Substitutions in a minibinder against an Emticicia lipocalin-like protein

The target was a lipocalin-like domain-containing protein from Emticicia, or possibly one domain of it: MKVSSVIRKFTVLLALSTLALTVMNCSKKDGDDATPEAQIVGSWKITNLFVKEGNDPEEDQFPFLVALVPCFKDIVITFNSNGTVTGSIPAACQDDVDGVVGDIQQSKYEVKGDQLIFTETDGTKSTINVSFSGKTMSWNESETSGGVTTTSRIVFTKQ

The starting design was a 77-residue minibinder with four helices: SEEMRRSMRALKRMMRARRDEIDAALLDEVIEGLSEEGARAVATEEGWRRLRHFYERLSPKTARALVIILTIAYNNQ

The two are predicted to dock like this:
């Protein structure tokens, strides 16, 4: 048996150990496997409103929403890792939004699988169906009225 | 639910006020408030028909979600 054969096997074992450590350090960057709880953390803008009515083609209605309510173009929602949610609205929209919003809400949030749950200051919970893909988050709703099922996706893009 | 109906009414009031502004001063208000794509979407007869359809057909669950977004953004600034 050659001495070089033993040295080669030892070198391979060291290389495998080093590769394993390198892979573990690099794998922290694979966001595609991140949990919804981790994926939601950050700042988000609405970029699309996809609506499908019955058998009609899906349509992006965000331009029409912004035409009627320009605030939606520039609103930012921030989900903090400590379970709080904050936001910003353009100064020009403050009075318009004040007329629409209800009681003051200090929202805490929680993500459980495909559910985004907001808790208001009075303990009331609001649940949203949520999904994640890359740098997008979708709030998904489905409603049937008069035998017609309408699905909608409010799409947020991470900033 | 009553929450969804309240959200639908509130958002439609806001949208009705804006719709009337668009009807009365369409070009100036739309161009200032919209992206180039958004302005093109409402500048045609088909665009106006689709905007009316959007306003009239907005689902209560979508309205609720939009009001939640506005509420978070406004109250937690």
């Amino acid at each position: 048996m050659k001495v070089s054969s033993v040295i080669r096997k030892f070198t391979v074992l060291l290389a495998l150990s080093t590769l394993a450590l390198t892979v573990m350090n690099c794998s922290k960057k694979d966001g595609d496997d991140a949990t919804p709880e981790a994926q939601i953390v950050g700042s988000w803008k609405i970029t699309n409103l996809f609506v499908k009515e019955g058998n009609d083609p899906e349509e992006d209605q965000f331009p029409f929403l912004v035409a009627l309510v320009p605030c939606f173009k520039d609103i930012v929602i921030t989900f903090n890792s400590n379970g709080t949610v904050t936001g910003s609205i353009p100064a020009a929209c403050q009075d318009d939004v004040d007329g629409v919003v209800g009681d003051i809400q200090q929202s805490k949030y929680e993500v459980k699988g495909d559910q985004l749950i907001f808790t208001e200051t009075d303990g009331t919970k609001s649940t949203i169906n949520v999904s994640f893909s890359g740098k997008t988050m979708s709030w998904n709703e489905s409603e049937t009225s008069g035998g017609v099922t309408t699905t909608s996706r409010i799409v947020f893009t991470k900033q | 639910s009553e929450e969804m109906r309240r959200s639908m009414r509130a958002l439609k009031r806001m949208m009705r006020a804006r719709r009337d502004e668009i009807d009365a001063a369409l070009l100036d208000e739309v161009i200032e408030g919209l992206s180039e794509e958004g302005a093109r979407a409402v500048a045609t007869e088909e665009g106006w028909r689709r905007l009316r359809h959007f306003y009239e057909r907005l689902s209560p669950k979508t309205a609720r979600a939009l009001v939640i977004i506005l509420t978070i953004a406004y109250n937690n600034q």

The site combined target strands and helices. Binder helix 4 lay against a hydrophobic surface that included target F72, I77, V85, F118, W139 and I154, and reached target V97 and V101. Binder helices 1 and 3 met the target stretch from F64 to V69, while target E53, E59 and D98 offered acidic partners. All structures and binding outcomes here were computed, with none drawn from experiment. A script chose the substitutions, and each trial was built on and compared with the best design so far. Substitutions always refer to the binder.

Trial 1 made R57H in helix 3 and ranked higher than the starting design. Arginine and histidine both only grazed target E53, and elsewhere binder L34 lost its contact with target V66. These contacts did not explain the gain. H57 was carried forward.

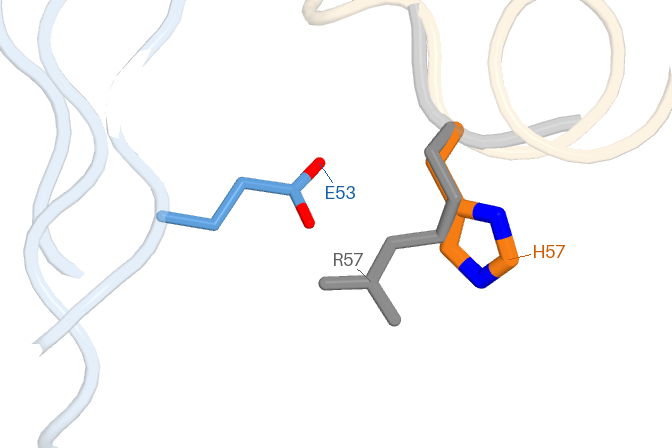
R57H beside target E53, with the old side chain in gray, the new one in orange and the target in blue. The close-ups each come from a single predicted structure, whose polar contacts are dashed; the text counts only contacts that most of the models share.

Trial 2 combined S59P, in the loop before helix 4, with T71I and Y74H in that helix, and its rank was about unchanged. Proline exchanged a hydrogen bond to target E143 for packing against target E143 and T150. Isoleucine reached beyond target V101 to I104, Q105 and Q106. Histidine kept the hydrogen bond to target D98 but lost target I89 and Q94. Gains and losses may have cancelled, and the set was not kept.

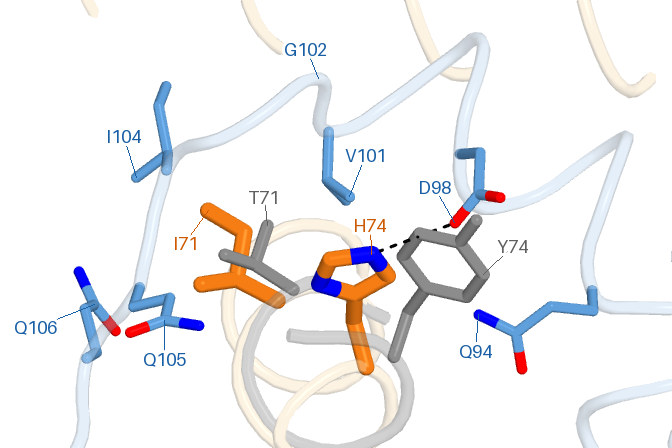
Y74H and T71I with target Q94, D98, V101, I104, Q105 and Q106.

In trial 3, R64G and L66P in helix 4, with N76Y in the tail, ranked far lower. The variant could not be placed reliably on the target. Previously, binder L66 had rested against target L65, F72 and I154, binder N76 had hydrogen-bonded to the backbone of target V85, G87 and Q106, and binder R64 had made only marginal contact. Glycine and proline both tend to destabilize helices, a plausible cause, although the tyrosine could also have contributed.

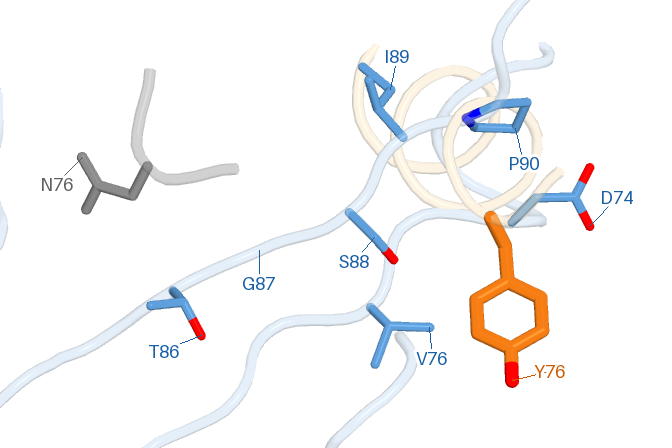
N76Y, with the variant laid onto the earlier pose, near target T86, G87, S88 and I89.

Trial 4, A41L in helix 2, ranked about level with the best design so far. Alanine had no stable target contact, whereas the longer leucine reached target F64. This added hydrophobic contact was apparently insufficient alone, and the variant was set aside.

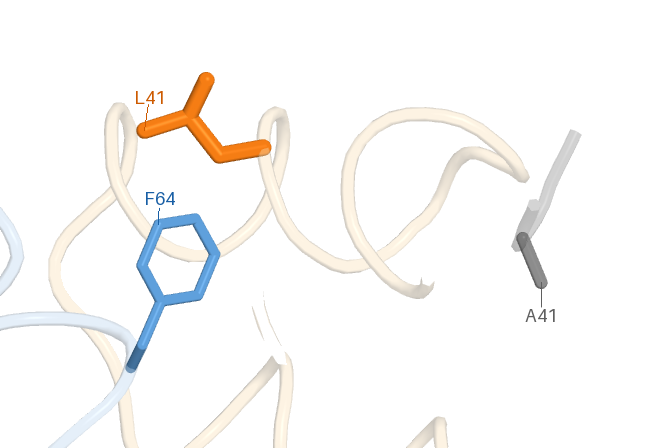
A41L beside target F64, with the old binder laid onto the new pose.

Trial 5 introduced R18Y in helix 1, F54P in helix 3 and Q77N at the C-terminus, and ranked much lower. Binder F54 had contacted target L49, Q61, F64, L65 and L68, of which proline retained only L68. Asparagine lost the hydrogen bond to target Q94, while tyrosine hydrogen-bonded to target D96 instead of the A67 backbone. The binder also shifted. Replacing a well-packed ring with a helix-breaking residue was a likely cost, though it was not tested separately.

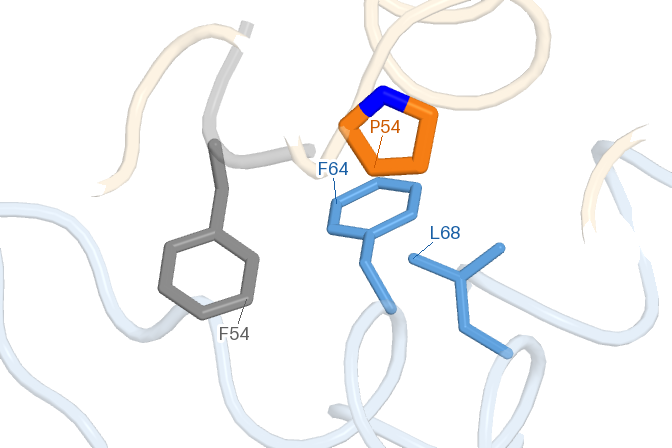
F54P with target F64 and L68, the old binder laid onto the new pose.

With L11I in helix 1, Y55T in helix 3 and I72A in helix 4, trial 6 ranked far lower. Binder I72 had packed against target I77, V85 and F118, but alanine reached only V85. Threonine lost target L68, and position 11 lost its faint contacts. The binder moved, separating its M14 from target V69, D96 and V100. The smaller side chains at 55 and 72 may have left hydrophobic surface unfilled.

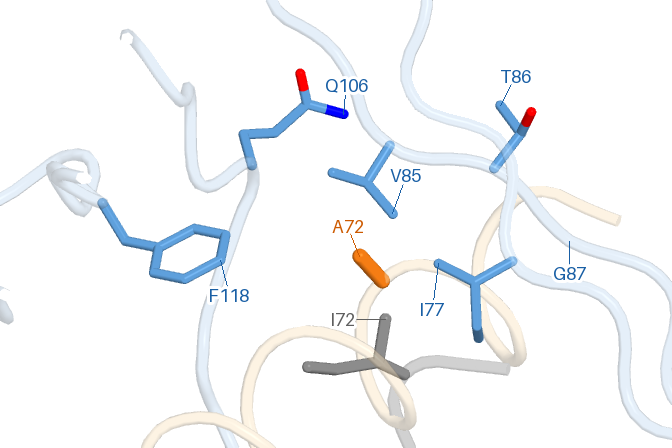
I72A among target I77, V85, T86 and F118.

Trial 7 joined I22F in helix 1 to L70V and A73G in helix 4, and the design ranked lower. Phenylalanine found no steady partner where isoleucine had brushed target A67 and L68. Valine kept target F72 and V97 and added V100 and V101. Glycine traded packing against target I75 for backbone hydrogen bonds with target S88 and I89. The pose changed and binder M14 lost contacts, which may have outweighed the additions.

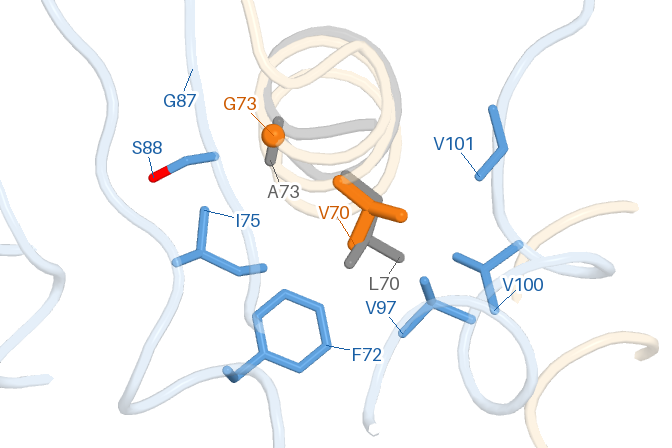
L70V and A73G with target F72, I75, S88, V97, V100 and V101.

Trial 8, comprising R18L, the reversion H57R and R64M, ranked lower. Binder R18 had packed against target L68 and hydrogen-bonded to the backbone of target A67. Leucine did neither, and methionine at 64 had no lasting contact. The restored R57 formed a salt bridge with target E53, but the binder shifted and its M14 lost packing. The direction agreed with trial 1, although the reversion's share could not be separated.

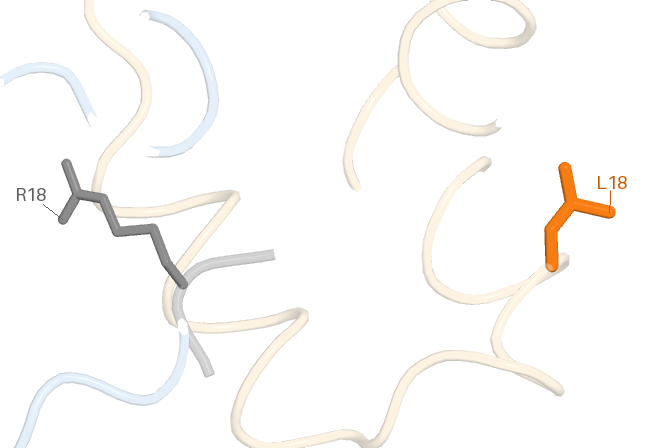
R18L, with the old binder laid onto the new pose and no target residue near enough to draw.

In trial 9, R13E in helix 1 left the rank essentially unchanged. Neither side chain engaged the target consistently, which probably explained why reversing the charge mattered so little. Arginine was retained.

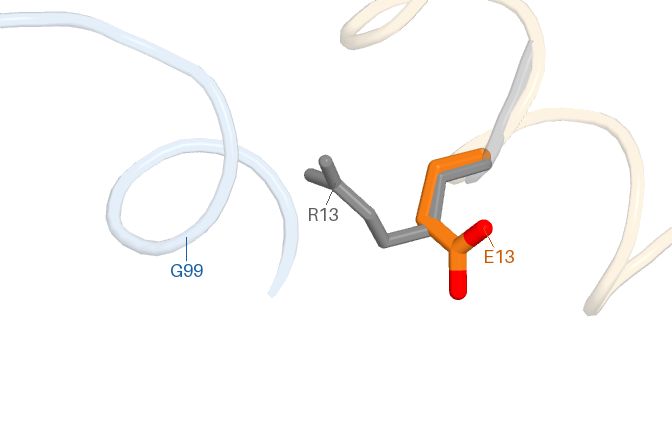
R13E near target G99.

Trial 10 placed I69F in helix 4 and ranked about the same. Like isoleucine, phenylalanine packed against target I46, F72, I77, W139 and F156, but it exchanged target I154 for I75. Neighboring binder I68 lost target W139. This hydrophobic pocket seemed to accommodate a ring without benefiting from it, and isoleucine stayed.

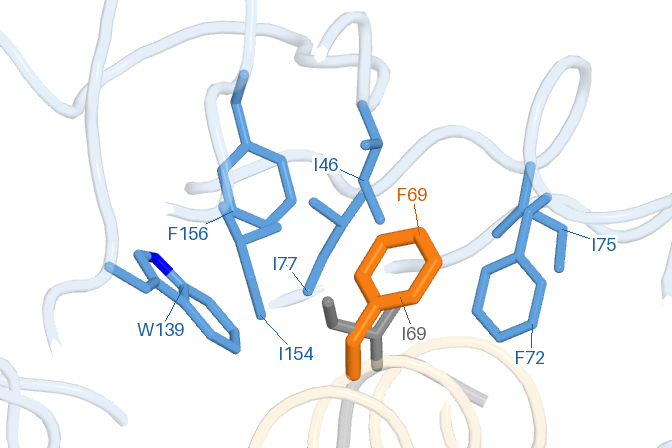
I69F among target I46, F72, I75, I77, W139, I154 and F156.

The loop substitution S59Y ranked lower in trial 11. Serine had hydrogen-bonded to target E143, whereas tyrosine bonded to target E53 and lay against target V51 and T150. The binder repositioned, with its L11 meeting target F64 and its M14 leaving target V69, D96 and V100. Proline had also removed the serine hydrogen bond in trial 2 without a net penalty, so tyrosine's bulk seemed the likelier cause.

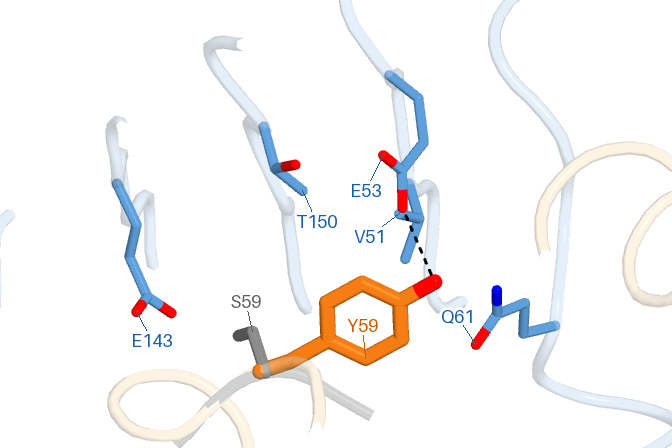
S59Y with target V51, E53, Q61, E143 and T150.

Trial 12 made R50L in helix 3 with T62L and I72F in helix 4, and ranked far lower. Position 50 lost its salt bridge to target E59. Position 62 gave up a hydrogen bond to target S152 for packing against target W139, E141, S152 and I154. Phenylalanine kept target V85 and F118 but left target I77 for I104 and Q106. The binder shifted and its M14 lost contacts, possibly because of the missing polar interactions, the added bulk or both.

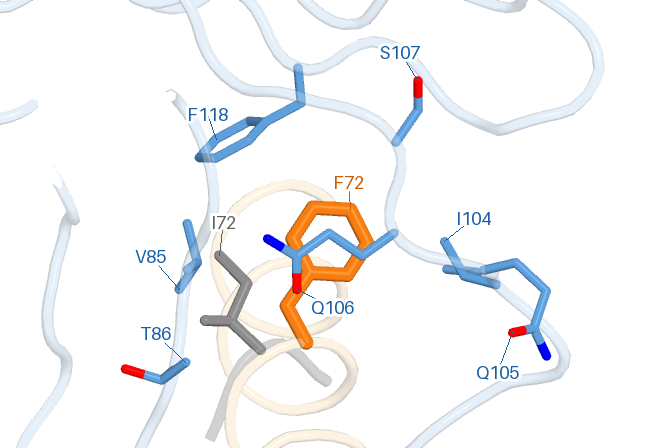
I72F with target V85, I104, Q106 and F118.

Trial 13 combined S35D, in the loop after helix 1, with A41L and T71I, and ranked higher. Where serine had lacked a steady partner, aspartate formed a salt bridge with target K73. Leucine reached target P63 and F64, and isoleucine added target I104, Q105 and Q106 to the existing V101 contact, although binder N75 lost hydrogen bonds. A41L alone and T71I in another combination had brought no gain, so the charge pair may have mattered, alone or with the extra packing, but no variant isolated it. All three were carried forward alongside H57.

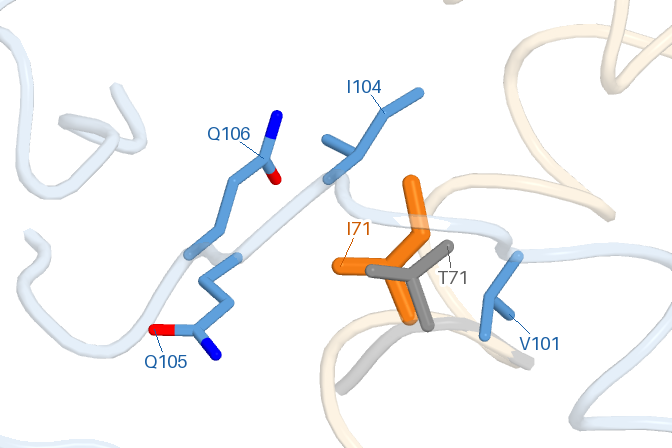
T71I beside target V101, I104, Q105 and Q106.

In trial 14, R18E and D23T in helix 1, together with I71A, ranked lower than the new best design so far. Glutamate lost arginine's contacts with target A67 and L68, consistent with its inability to donate a hydrogen bond to a backbone carbonyl. Alanine kept target V101 and I104 but not Q105 or Q106. Position 23 had no stable contact in either form. The bridge between binder D35 and target K73 also disappeared, leaving several possible causes.

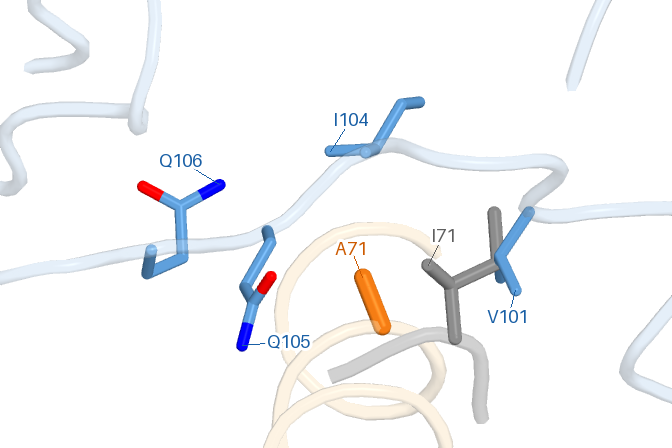
I71A beside target V101, I104, Q105 and Q106.

Trial 15 made only A73F, in helix 4, and ranked far lower. Alanine had sat against target I75 and I89, and phenylalanine also reached target G87 and S88. However, binder Y74 lost target I89, and binder Q77 lost its hydrogen bond to target Q94. The ring probably crowded a space suited to a methyl group, gaining contacts at its neighbors' expense.

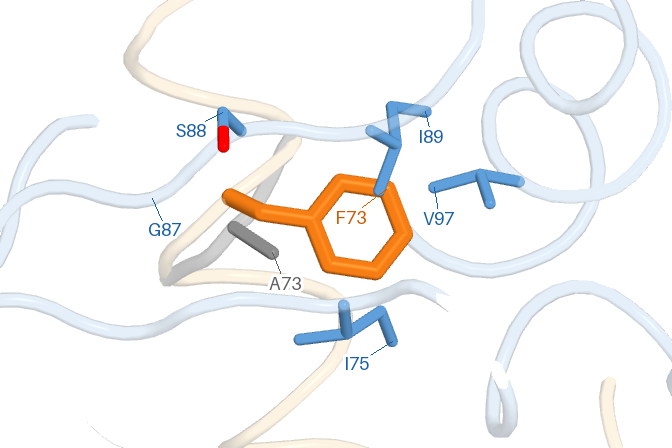
A73F among target I75, G87, S88, I89 and V97.

Trial 16, with A10K in helix 1, R64Y and Q77F, ranked lower. Lysine packed against target V100, which alanine had only skimmed. Tyrosine hydrogen-bonded to target S126 in place of arginine's bond to the backbone of target T127. Phenylalanine could not reproduce glutamine's hydrogen bond to target Q94 and found little packing in return. That loss may have contributed, as it also accompanied the lower ranks in trials 5 and 15.

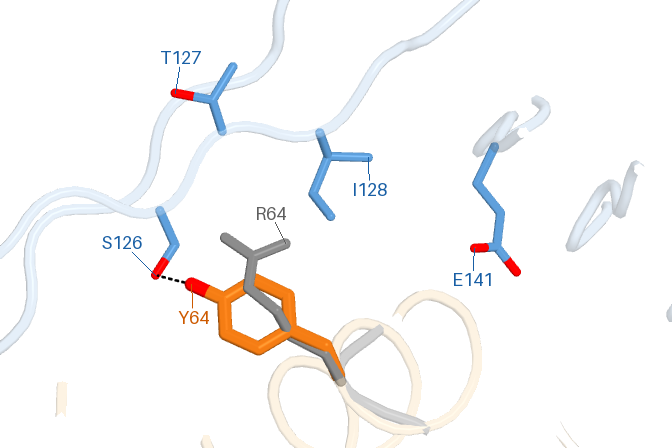
R64Y with target S126, T127, I128 and E141.

For trial 17, the single substitution M15I in helix 1 gave a much lower rank. Methionine had packed against target L68 and V69, which isoleucine scarcely reached. Farther away, binder I71 lost target Q105 and binder Y74 lost target I89. Both side chains are hydrophobic, so the position appeared to depend on methionine's length and flexibility, which the shorter, beta-branched isoleucine lacked.

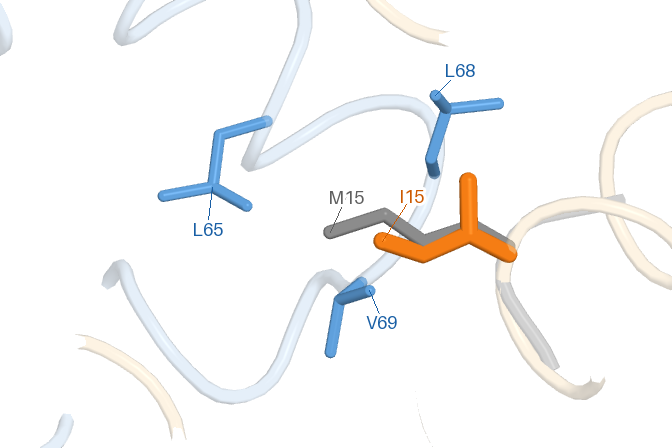
M15I beside target L65, L68 and V69.

Trial 18 introduced I72D and ranked far lower. Aspartate kept target V85 and hydrogen-bonded to target S107, but lost target I77 and F118. The binder shifted, losing helix 1 contacts and bringing its E46 near the like-charged target E59. The new hydrogen bonds probably could not repay the cost of putting a charge at a hydrophobic site. Alanine and phenylalanine at this position had also lost target I77.

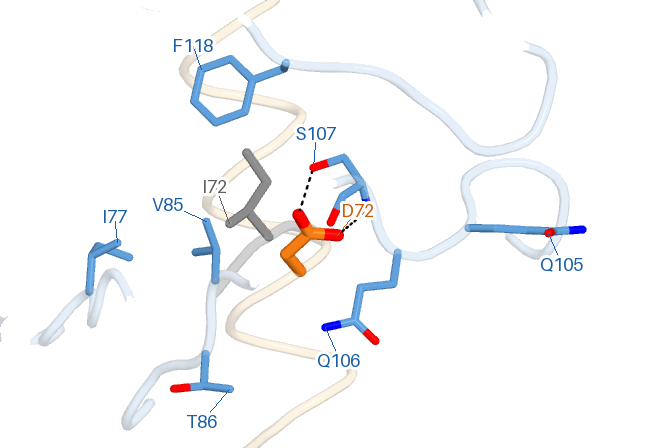
I72D with target I77, V85, S107 and F118.

In trial 19, S7A in helix 1, the reversion D35S and I71V together ranked lower. Alanine removed a hydrogen bond to the backbone of target V100, and serine removed the salt bridge with target K73. Valine retained target V101, I104 and Q106 but lost Q105. Each substitution gave up an interaction, so the decline could not be assigned to any one.

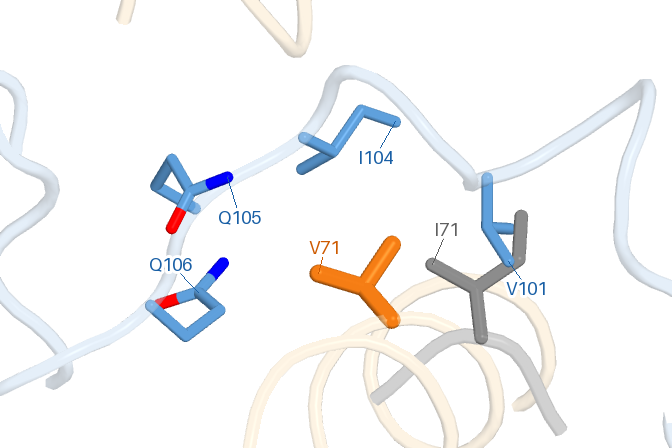
I71V beside target V101, I104, Q105 and Q106.

The best design overall came from trial 13 and carried S35D, A41L, R57H and T71I. It ranked far higher than the starting design, and its interface was predicted with confidence. Its sequence was: SEEMRRSMRALKRMMRARRDEIDAALLDEVIEGLDEEGARLVATEEGWRRLRHFYEHLSPKTARALVIILIIAYNNQ

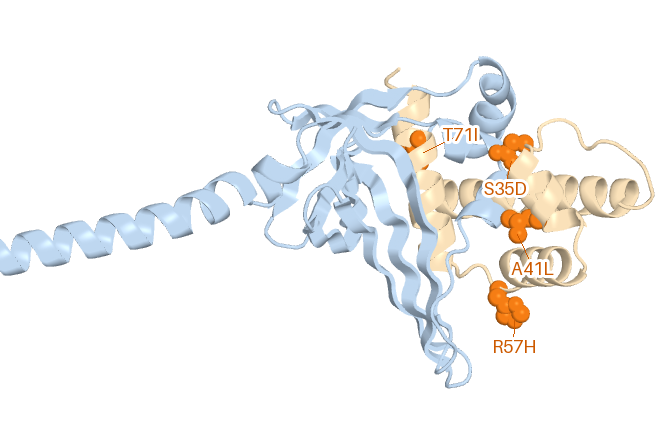
The whole final complex, with the target in pale blue, the binder in pale orange and side chains that differ from the start as orange spheres.

For this target, the predictions favored a closely fitted hydrophobic face on binder helix 4, formed by L66, I68, I69, L70 and I72. Position 69 accepted isoleucine or phenylalanine. Position 72 did best with isoleucine against target I77, V85 and F118, and position 73 with a small alanine beside target I75 and I89. A second hydrophobic patch, around target F64, L68 and V69, was covered by binder M14, M15, L51 and the aromatic F54, with the clearest evidence for a long, flexible side chain at 15.

Around this core, the predictions favored binder H57 and, as a group, an acidic residue at 35 facing target K73, leucine at 41 and isoleucine at 71. The best design also kept polar links from binder R18, R50, N76 and Q77 to target A67, E59, G87 and Q94, respectively, though none was tested alone. The changes to avoid were a negative charge at binder position 72, large rings at 59 and 73, isoleucine at 15 and, less certainly, proline within the contacting helices. New contacts were a poor guide by themselves, since every variant that shifted the binder's pose ranked lower, whatever it gained locally.